# An antibody Fv against ribosomal protein bS20

The target is bS20, a protein of the small subunit of the bacterial ribosome. The site is mostly helical, with many lysines and arginines around a hydrophobic patch.

Target sequence: MANHKSALKRIRSNETKRLRNRYQHKTTRNAIKKLRDADKKEAEGMLPSVISMVDKLAKKNIIHDNKAANLKSQLTKHVAAL

Starting antibody Fv: VH: QVQLQESGPGLVKPSETLSLTCTVSGFKVVFYELHWVRQAPGKGLEWLGVIYFFDTEQYNTPFTSRLTISVDTSKNQFSLKLSSVTAADTAVYYCARGDEEPLEHWGQGTLVTVSS VL: EIVLTQSPDFQSVTPKEKVTITCRASQSEEIIIHWYQQKPDQSPKLLIKHTSELESGIPSRFSGSGSGTDFTLTINSLEAEDAATYYCQQNFDWSGTFGQGTKLEIK

The two are predicted to dock like this:
């Protein structure tokens, strides 16, 4: 998998905004997957940082506030149920 | 156990909208990559699109004007709508769950026939 | 746009033989390939992920390899149950491209 800077260089200027947004989510997306697959202790440790990453995407208007709130709620419920 | 099940009308008239729902169990739709793939009779697999965590959609180029994929987190379902169908859209439609690209889990598929 | 071309389209095979299926990408990128098996009237099943990683539960007679534009799926000692259609897939260009399929039948 290409690193962040290398992947951005391969995204051409004439590509759709949708493809660029998909890449910009990648760090947060990977963090969510790691939390999803972690055991209870690991997941509890990761949760604050993953929540912060989701909040940053919402602050930058990369995702809608309502989507961010729903995702944070689902992440918190997931960890609590472990 | 992880399971996916497609549902929707098996017969759709030309020019109308094909609408399918994938109901899942064993995982929460919000945390996974959710794909639709179809297969016309006697033909190969054709990837239609994906929806990601943040309701971010990516569609295969020929379908960008006709295809909508959406998720309902409260029902733990995701759906496909394909507008303006023709006989060429007759196929078995599969929902699938991906994780970093490979499609690890597939529904059993549902045949949709587009006919007058 | 990356096009995946499989070879052969069809092969009639004898049990116990070694079978090789190829998948060729139209562009020279650092592409990762996944392989699927589909038996008649069944859903596709993931066999090999990330070019060479065997999916859990898949018999060790299956293996994958390749790099650049050329990739292979190998069945080291074919069994009758391996009669199926095989597909390669890549998603590097975000299009989820499948090859056209390779059908194996038992003689």
């Amino acid at each position: 998998m290409a690193n962040h800077k290398s992947a951005l260089k391969r995204i051409r200027s004439n590509e759709t905004k949708r493809l660029r947004n998909r890449y910009q989510h990648k760090t947060t997306r990977n963090a969510i997957k790691k939390l999803r697959d972690a055991d209870k202790k690991e997941a509890e440790g990761m949760l604050p940082s993953v929540i912060s990453m989701v909040d940053k995407l919402a602050k930058k208007n990369i995702i809608h506030d309502n989507k961010a709130a729903n995702l944070k709620s689902q992440l918190t419920k997931h960890v609590a149920a472990l | 156990q992880v399971q996916l099940q497609e549902s929707g009308p098996g017969l759709v008239k030309p020019s109308e909208t094909l609408s399918l729902t994938c109901t899942v169990s064993g995982f929460k739709v919000v945390f996974y990559e959710l794909h639709w793939v179809r297969q016309a009779p006697g033909k190969g697999l054709e990837w239609l699109g994906v929806i990601y965590f943040f309701d971010t959609e990516q569609y295969n180029t020929p379908f960008t004007s006709r295809l909508t994929i959406s998720v309902d987190t409260s029902k733990n379902q995701f759906s496909l709508k394909l507008s303006s169908v023709t006989a060429a859209d007759t196929a078995v439609y599969y929902c699938a769950r991906g994780d970093e690209e490979p499609l690890e889990h597939w529904g059993q598929g549902t045949l949709v026939t587009v006919s007058s | 746009e990356i096009v995946l071309t499989q070879s052969p389209d069809f092969q009639s095979v004898t049990p116990k033989e070694k079978v090789t299926i190829t998948c060729r990408a139209s562009q020279s990128e650092e592409i990762i390939i996944h392989w699927y098996q589909q038996k008649p009237d069944q859903s596709p099943k993931l066999l090999i992920k990330h070019t060479s990683e065997l999916e859990s539960g898949i018999p060790s007679r299956f293996s994958g390899s390749g790099s650049g534009t050329d990739f292979t799926l190998t069945i080291n000692s074919l069994e009758a149950e391996d009669a199926a259609t095989y597909y390669c897939q890549q998603n590097f260009d975000w299009s989820g491209t499948f090859g056209q399929g390779t059908k194996l039948e038992i003689k």

Every structure and binding outcome here comes from computation rather than experiment. Residues are numbered sequentially along each chain, not by an antibody numbering scheme. Each variant is compared with the parent sequence, meaning the best design so far, and its swaps carry forward only where stated.

## The heavy-chain loops and their basic partners

Heavy-chain Tyr59 has no steady target contact, while heavy-chain Asp99 forms salt bridges with target Lys33 and Arg36, close to target Asp37. Y59D with D99T: keep or toss?

Result: Toss; predicted binding worsens sharply, and no reliable pose emerges. Losing the salt bridges may cost more than escaping the like charge of target Asp37 saves.

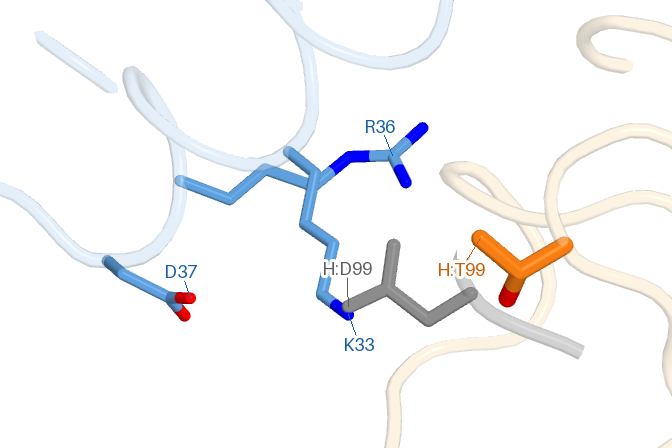
Heavy-chain D99T, with the old side chain gray, the new one orange, and target Lys33, Arg36 and Asp37 blue. In every panel, a dashed line is a polar contact in that particular model; the text goes by what most predictions agree on, which may be fewer bonds.

In CDR-H2, heavy-chain Phe53 rests against target Arg29, Ile32 and Lys33, and heavy-chain Asp55 pairs with target Lys67. What happens to affinity with F53L and D55G?

Result: Predicted affinity falls, and the binder's placement is uncertain. Glycine cannot form the salt bridge and may loosen the loop, though the two swaps are not separated here.

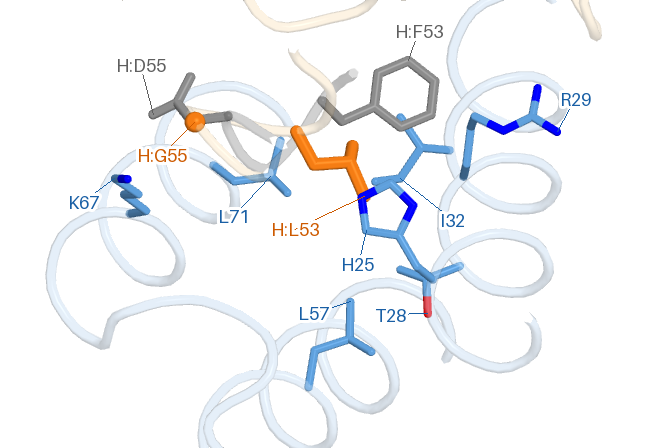
Heavy-chain F53L and D55G near target Arg29, Ile32, Lys67 and Leu71.

Heavy-chain Tyr32, in CDR-H1, lies against target Arg36, while heavy-chain Tyr59 has no regular partner. Will the target be bound less tightly after Y32R and Y59L?

Result: Yes, far less tightly in the model, with no dependable pose. An arginine facing target Arg36 probably replaces favorable ring packing with repulsion.

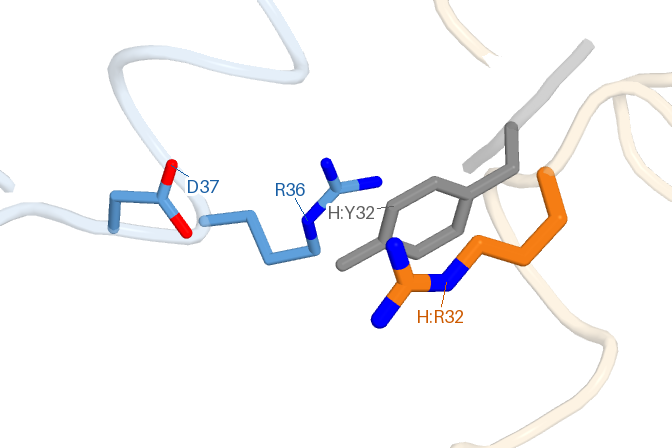
Heavy-chain Y32R beside target Arg36 and Asp37.

Heavy-chain Glu33 makes a salt bridge with target Lys33, and light-chain Trp94 leans on target Arg22. Should heavy-chain E33N with light-chain W94Y be avoided?

Result: Yes, computed binding drops. The complex is too uncertain to read, but the lost negative charge is a plausible cause.

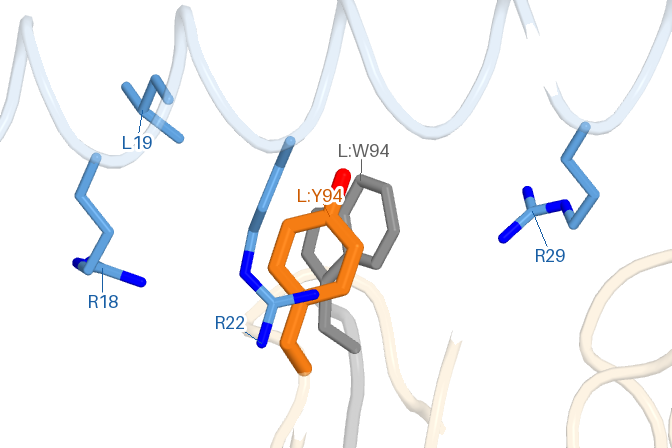
Light-chain W94Y with target Arg18, Leu19, Arg22 and Arg29.

Heavy-chain Tyr32 contacts target Arg36, and heavy-chain Glu100, in CDR-H3, grazes target Lys26, Asn30 and Lys33. Are Y32L and E100W worth keeping?

Result: No; predicted binding is much worse, without a clear pose. Removing the tyrosine ring could hurt, as could trading an acid for a bulky group near lysines.

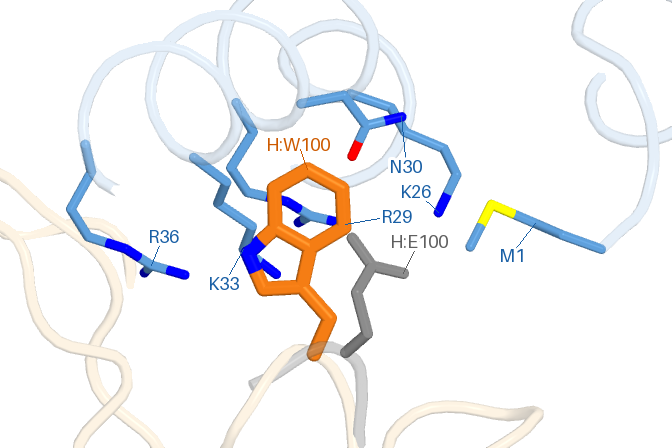
Heavy-chain E100W, overlaid on the parent pose, near target Lys26, Asn30 and Lys33.

Heavy-chain Phe53 sits on target Arg29, Ile32 and Lys33, while light-chain Glu29 just reaches target Arg10. How does affinity respond to heavy-chain F53L with light-chain E29Q?

Result: Predicted affinity rises, and this variant becomes the parent sequence. The pose shifts: heavy-chain Leu53 meets target Leu71, heavy-chain Phe31 leaves target Gln74, and light-chain Gln29 has no lasting contact. Leucine may fit the hydrophobic patch more easily. Since F53L also accompanies heavy-chain D55G above, suspicion for that loss falls on the glycine.

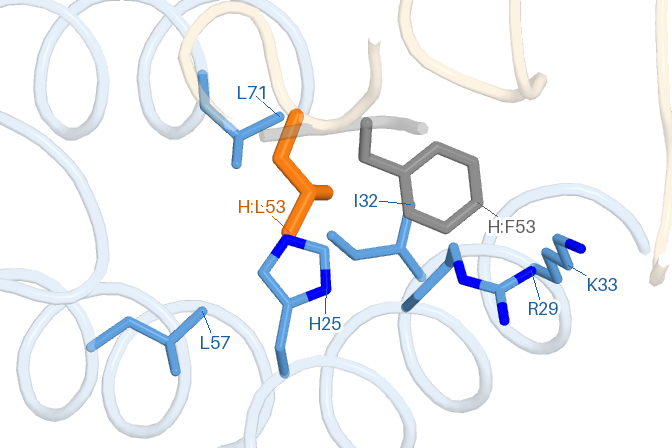
Heavy-chain F53L among target Arg29, Ile32, Lys33 and Leu71.

Heavy-chain Asp99 still pairs with target Lys33 and Arg36, and light-chain Glu30 now pairs with target Arg10. Does the grip loosen with heavy-chain D99V and light-chain E30D?

Result: Yes, the modelled grip is far weaker, and no pose is convincing. Valine cannot make salt bridges, and the shorter light-chain acid may reach its partner less well.

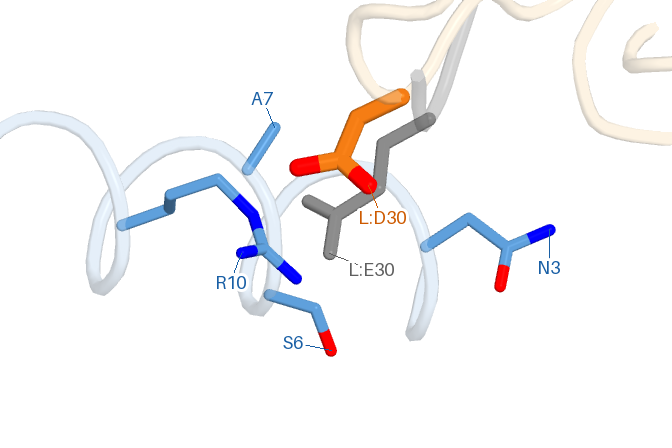
Light-chain E30D, overlaid on the parent pose, near target Ser6, Ala7 and Arg10.

## The hydrophobic patch and its edges

Heavy-chain Leu53 and Phe54 both press on target Leu71. Should L53F with F54R be avoided?

Result: Yes, predicted binding drops steeply, leaving the placement unresolved. Besides undoing the leucine swap, this variant probably forces a positive charge onto a hydrophobic surface with basic neighbors.

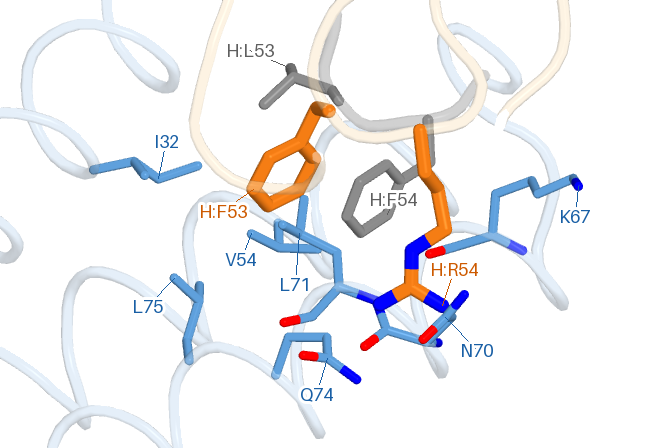
Heavy-chain L53F and F54R, overlaid on the parent pose, with target Ile32, Lys67 and Leu71.

Heavy-chain Tyr32 rests on target Arg36, and heavy-chain Thr56 on target His25. Y32S with T56V: keep or toss?

Result: Toss; computed binding worsens. In a shifted pose, heavy-chain Ser32 only brushes target Arg36, and heavy-chain Val56 meets target Ile63. New contacts appear, including a salt bridge from heavy-chain Glu57 to target Lys67. They apparently fail to repay the missing ring and the lost links from heavy-chain Phe54 and Thr73 to target Leu71 and Asn70, respectively.

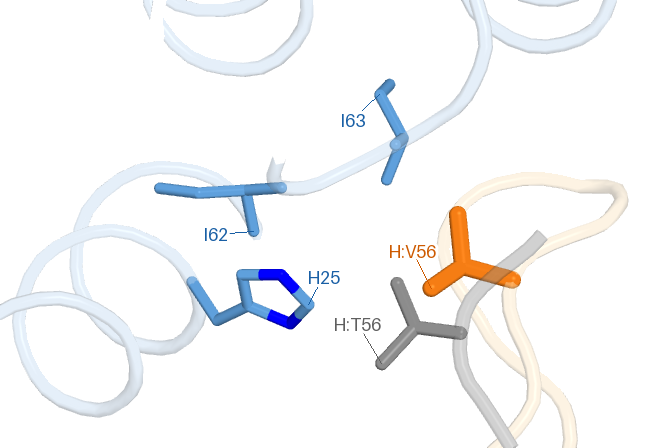
Heavy-chain T56V with target His25, Ile62 and Ile63.

Heavy-chain Phe31 nestles among target Ile32, Arg36, Leu75 and His78, with a backbone hydrogen bond to that arginine. Heavy-chain Leu53 touches target Leu71. What do F31Y and L53N do to affinity?

Result: Predicted affinity falls a long way, with no trustworthy pose. Both swaps bring polar groups to hydrophobic contacts, where shedding water is likely costly.

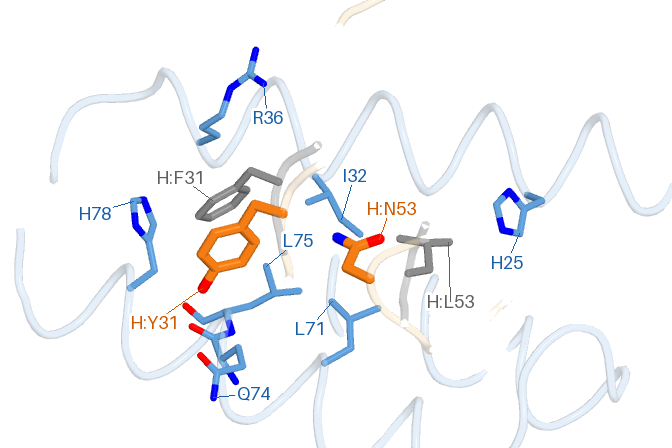
Heavy-chain F31Y and L53N, overlaid on the parent pose, near target Ile32, Leu71, Leu75 and His78.

Heavy-chain Phe31 occupies that same niche, and heavy-chain Tyr32 flanks target Arg36. Will the target be held less tightly after F31Y and Y32I?

Result: Yes, much less tightly by prediction, and the geometry is uncertain. The added hydroxyl may not fit, and isoleucine may be a poor substitute for a flat ring against arginine.

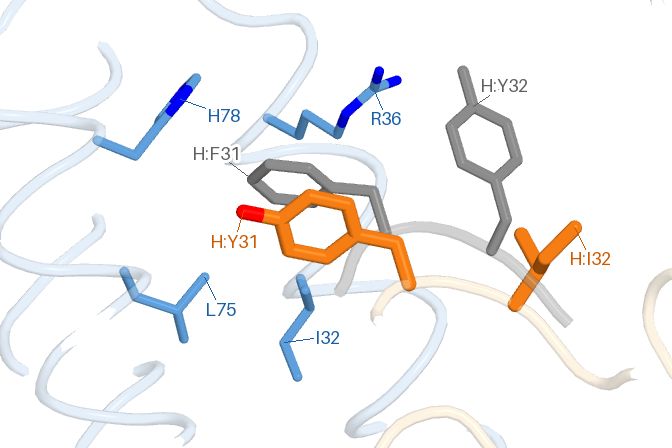
Heavy-chain F31Y and Y32I with target Ile32, Arg36, Leu75 and His78.

Heavy-chain Tyr52 lies against target Arg29, and light-chain Trp94 against target Lys26. Should heavy-chain Y52T with light-chain W94G be avoided?

Result: No, the pair boosts predicted binding and enters the parent sequence. Heavy-chain Thr52 has no steady contact, and light-chain Gly94 skims target Arg18 and Arg22. As the pose shifts, heavy-chain Tyr32 gains a hydrogen bond to target Arg36, heavy-chain Phe31 trades target Ile32 for Gln74, and heavy-chain Leu53 trades target Leu71 for Arg29. Removing bulk may let the loops settle better, though neither swap can be credited alone.

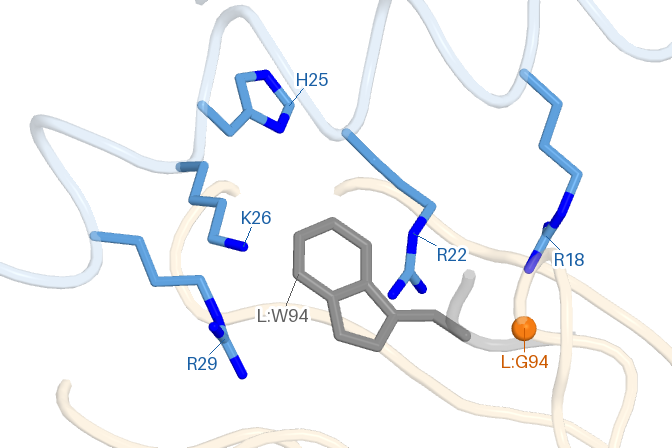
Light-chain W94G near target Arg18, Arg22 and Lys26.

## The basic helix and its neighbors

Heavy-chain Glu33 and Glu100 now both form salt bridges with target Arg29. Would you keep E33R with E100R, or toss them?

Result: Toss; modelled binding is far worse, with no credible pose. Reversing both charges probably turns attraction into repulsion.

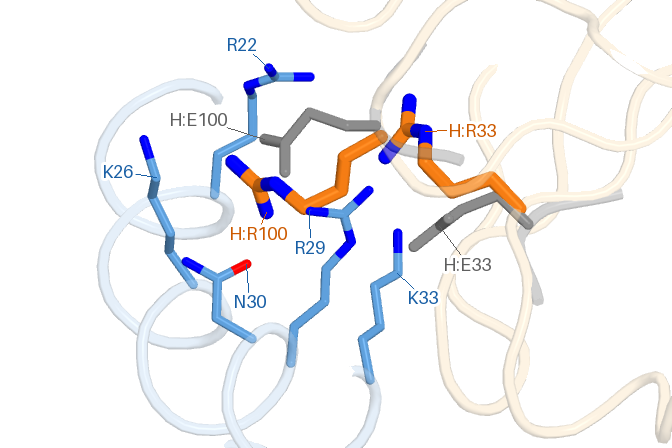
Heavy-chain E33R and E100R, overlaid on the parent pose, with target Lys26, Arg29 and Lys33.

Heavy-chain Phe31 contacts target Arg36, Gln74, Leu75 and His78. Heavy-chain Leu53 touches target Arg29 and Ile32 and has a backbone hydrogen bond to target Lys67. Where does affinity go with F31Y and L53Q?

Result: Predicted affinity plunges, and the placement is unclear. Added polarity is again the likely problem, but F31Y never appears alone, so its share is unknown.

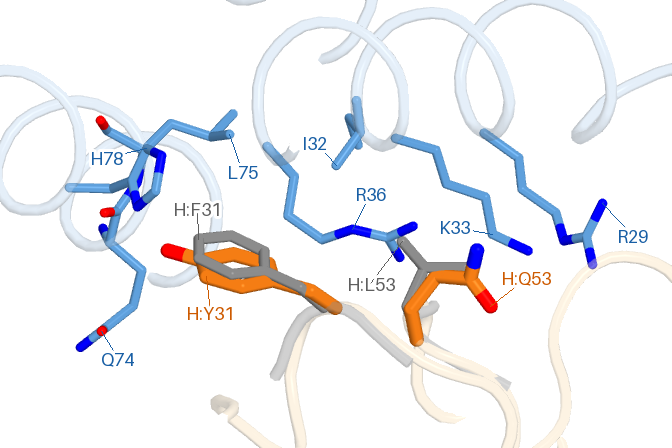
Heavy-chain F31Y and L53Q, overlaid on the parent pose, near target Arg29, Ile32, Arg36 and Leu75.

Heavy-chain Glu33 pairs with target Arg29, and light-chain Asp93 has a backbone hydrogen bond to target Arg18. Is the target bound less tightly after heavy-chain E33D and light-chain D93N?

Result: No, about equally tightly in the model, so the parent sequence stays. Heavy-chain Asp33 keeps the salt bridge, while light-chain Asn93 loses the hydrogen bond and grazes target Leu19 and Arg22. Charge seems to matter more than length at heavy-chain position 33.

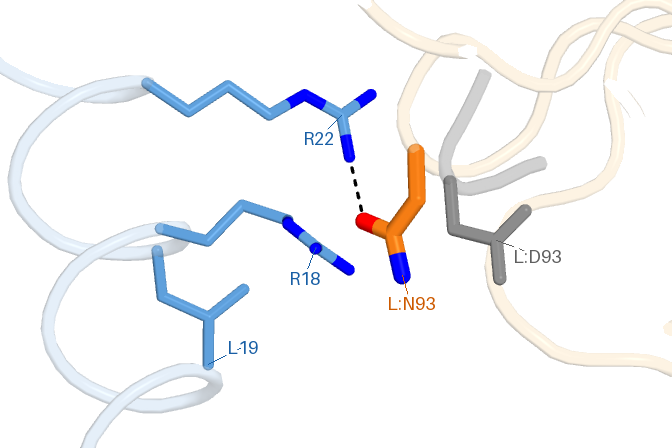
Light-chain D93N beside target Arg18, Leu19 and Arg22.

Heavy-chain Asp99 bridges target Lys33 and Arg36, while light-chain Gly94 hardly reaches target Arg18 and Arg22. Should we steer clear of heavy-chain D99Y with light-chain G94Y?

Result: Yes, expected binding drops. Heavy-chain Tyr99 lies along target Arg29, Lys33 and Arg36, and both new tyrosines hydrogen-bond to target Arg29, the heavy-chain one to its backbone. These gains probably cannot replace the aspartate's salt bridges.

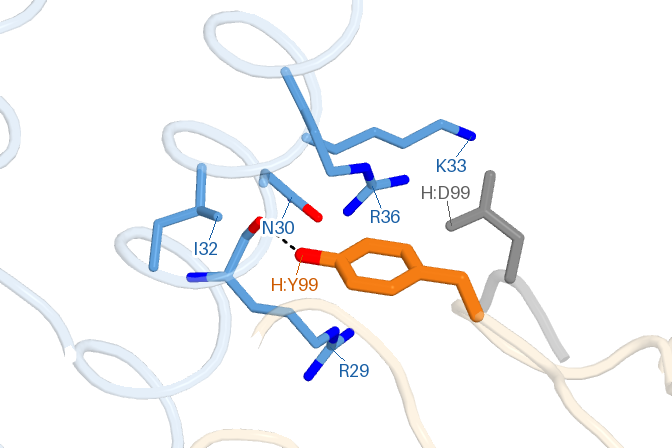
Heavy-chain D99Y with target Arg29, Lys33 and Arg36.

Neither heavy-chain Thr52 nor light-chain Gln29 has a stable target contact. Heavy-chain T52D with light-chain Q29E, which restores the starting residue: keep or toss?

Result: Keep; predicted binding improves, and this becomes the parent sequence. Heavy-chain Asp52 only brushes target His25, and light-chain Glu29 finds no steady partner. Heavy-chain Phe31 regains target Ile32 and heavy-chain Leu53 adds target Lys33, while heavy-chain Tyr32 loses its hydrogen bond. The swapped residues' contacts do not explain the gain, though longer-range attraction to this basic target might.

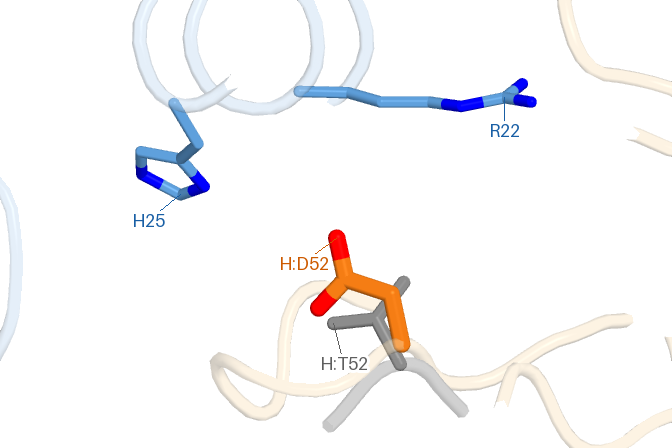
Heavy-chain T52D near target Arg22 and His25.

Heavy-chain Phe31 sits among target Ile32, Arg36, Gln74, Leu75 and His78, while light-chain Phe92 makes no consistent contact. What happens to affinity with heavy-chain F31Q and light-chain F92V?

Result: Computed affinity falls sharply, and the binder adopts a different pose. Heavy-chain Gln31 hydrogen-bonds to target Asp37 instead, and light-chain Val92 skims target Arg22. The likeliest reason is the loss of a hydrophobic anchor in CDR-H1.

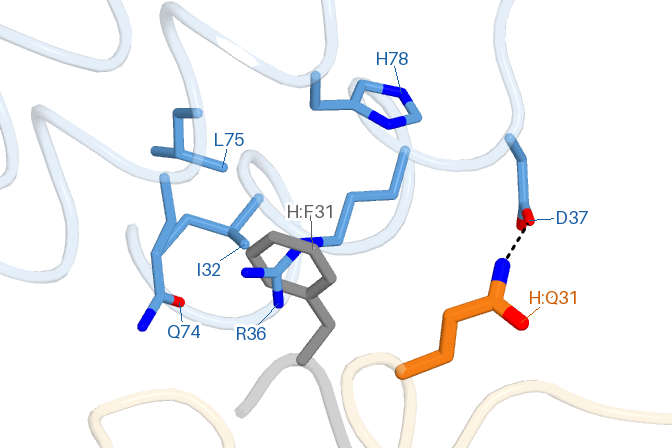
Heavy-chain F31Q with target Ile32, Arg36, Asp37, Leu75 and His78.

## The interface as a whole

The best design carries heavy-chain Y52D and F53L and light-chain W94G. It is predicted to bind far better than the start, with a confidently modelled interface.

Final sequence: VH: QVQLQESGPGLVKPSETLSLTCTVSGFKVVFYELHWVRQAPGKGLEWLGVIDLFDTEQYNTPFTSRLTISVDTSKNQFSLKLSSVTAADTAVYYCARGDEEPLEHWGQGTLVTVSS VL: EIVLTQSPDFQSVTPKEKVTITCRASQSEEIIIHWYQQKPDQSPKLLIKHTSELESGIPSRFSGSGSGTDFTLTINSLEAEDAATYYCQQNFDGSGTFGQGTKLEIK

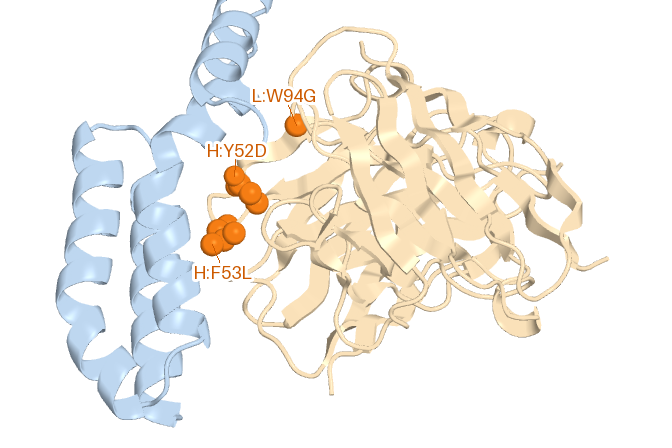
The final complex, with the target pale blue, the binder pale orange, and side chains that differ from the start as orange spheres.

The predictions favor a hydrophobic center supplied by the heavy chain. Its Phe31 sits among target Ile32, Leu75 and His78, its Leu53 lies along target Arg29, Ile32 and Lys33, and its Phe54 reaches target Leu57, Ile63 and Leu71. Beside them, heavy-chain Tyr32 offers a ring to target Arg36.

Around that center they favor acids. Heavy-chain Glu33 pairs with target Lys33, heavy-chain Asp99 with target Lys33 and Arg36, heavy-chain Asp55 with target Lys67, and heavy-chain Glu101 with target Arg22. Smaller residues appear to suit heavy-chain position 52 and light-chain position 94.

Because the swaps come in pairs, these single-position lessons are inferences. With that caution, the predictions argue against adding arginines at the interface, neutralizing the salt-bridging acids, removing the ring at heavy-chain position 32, or placing polar side chains at heavy-chain positions 31, 53 and 54.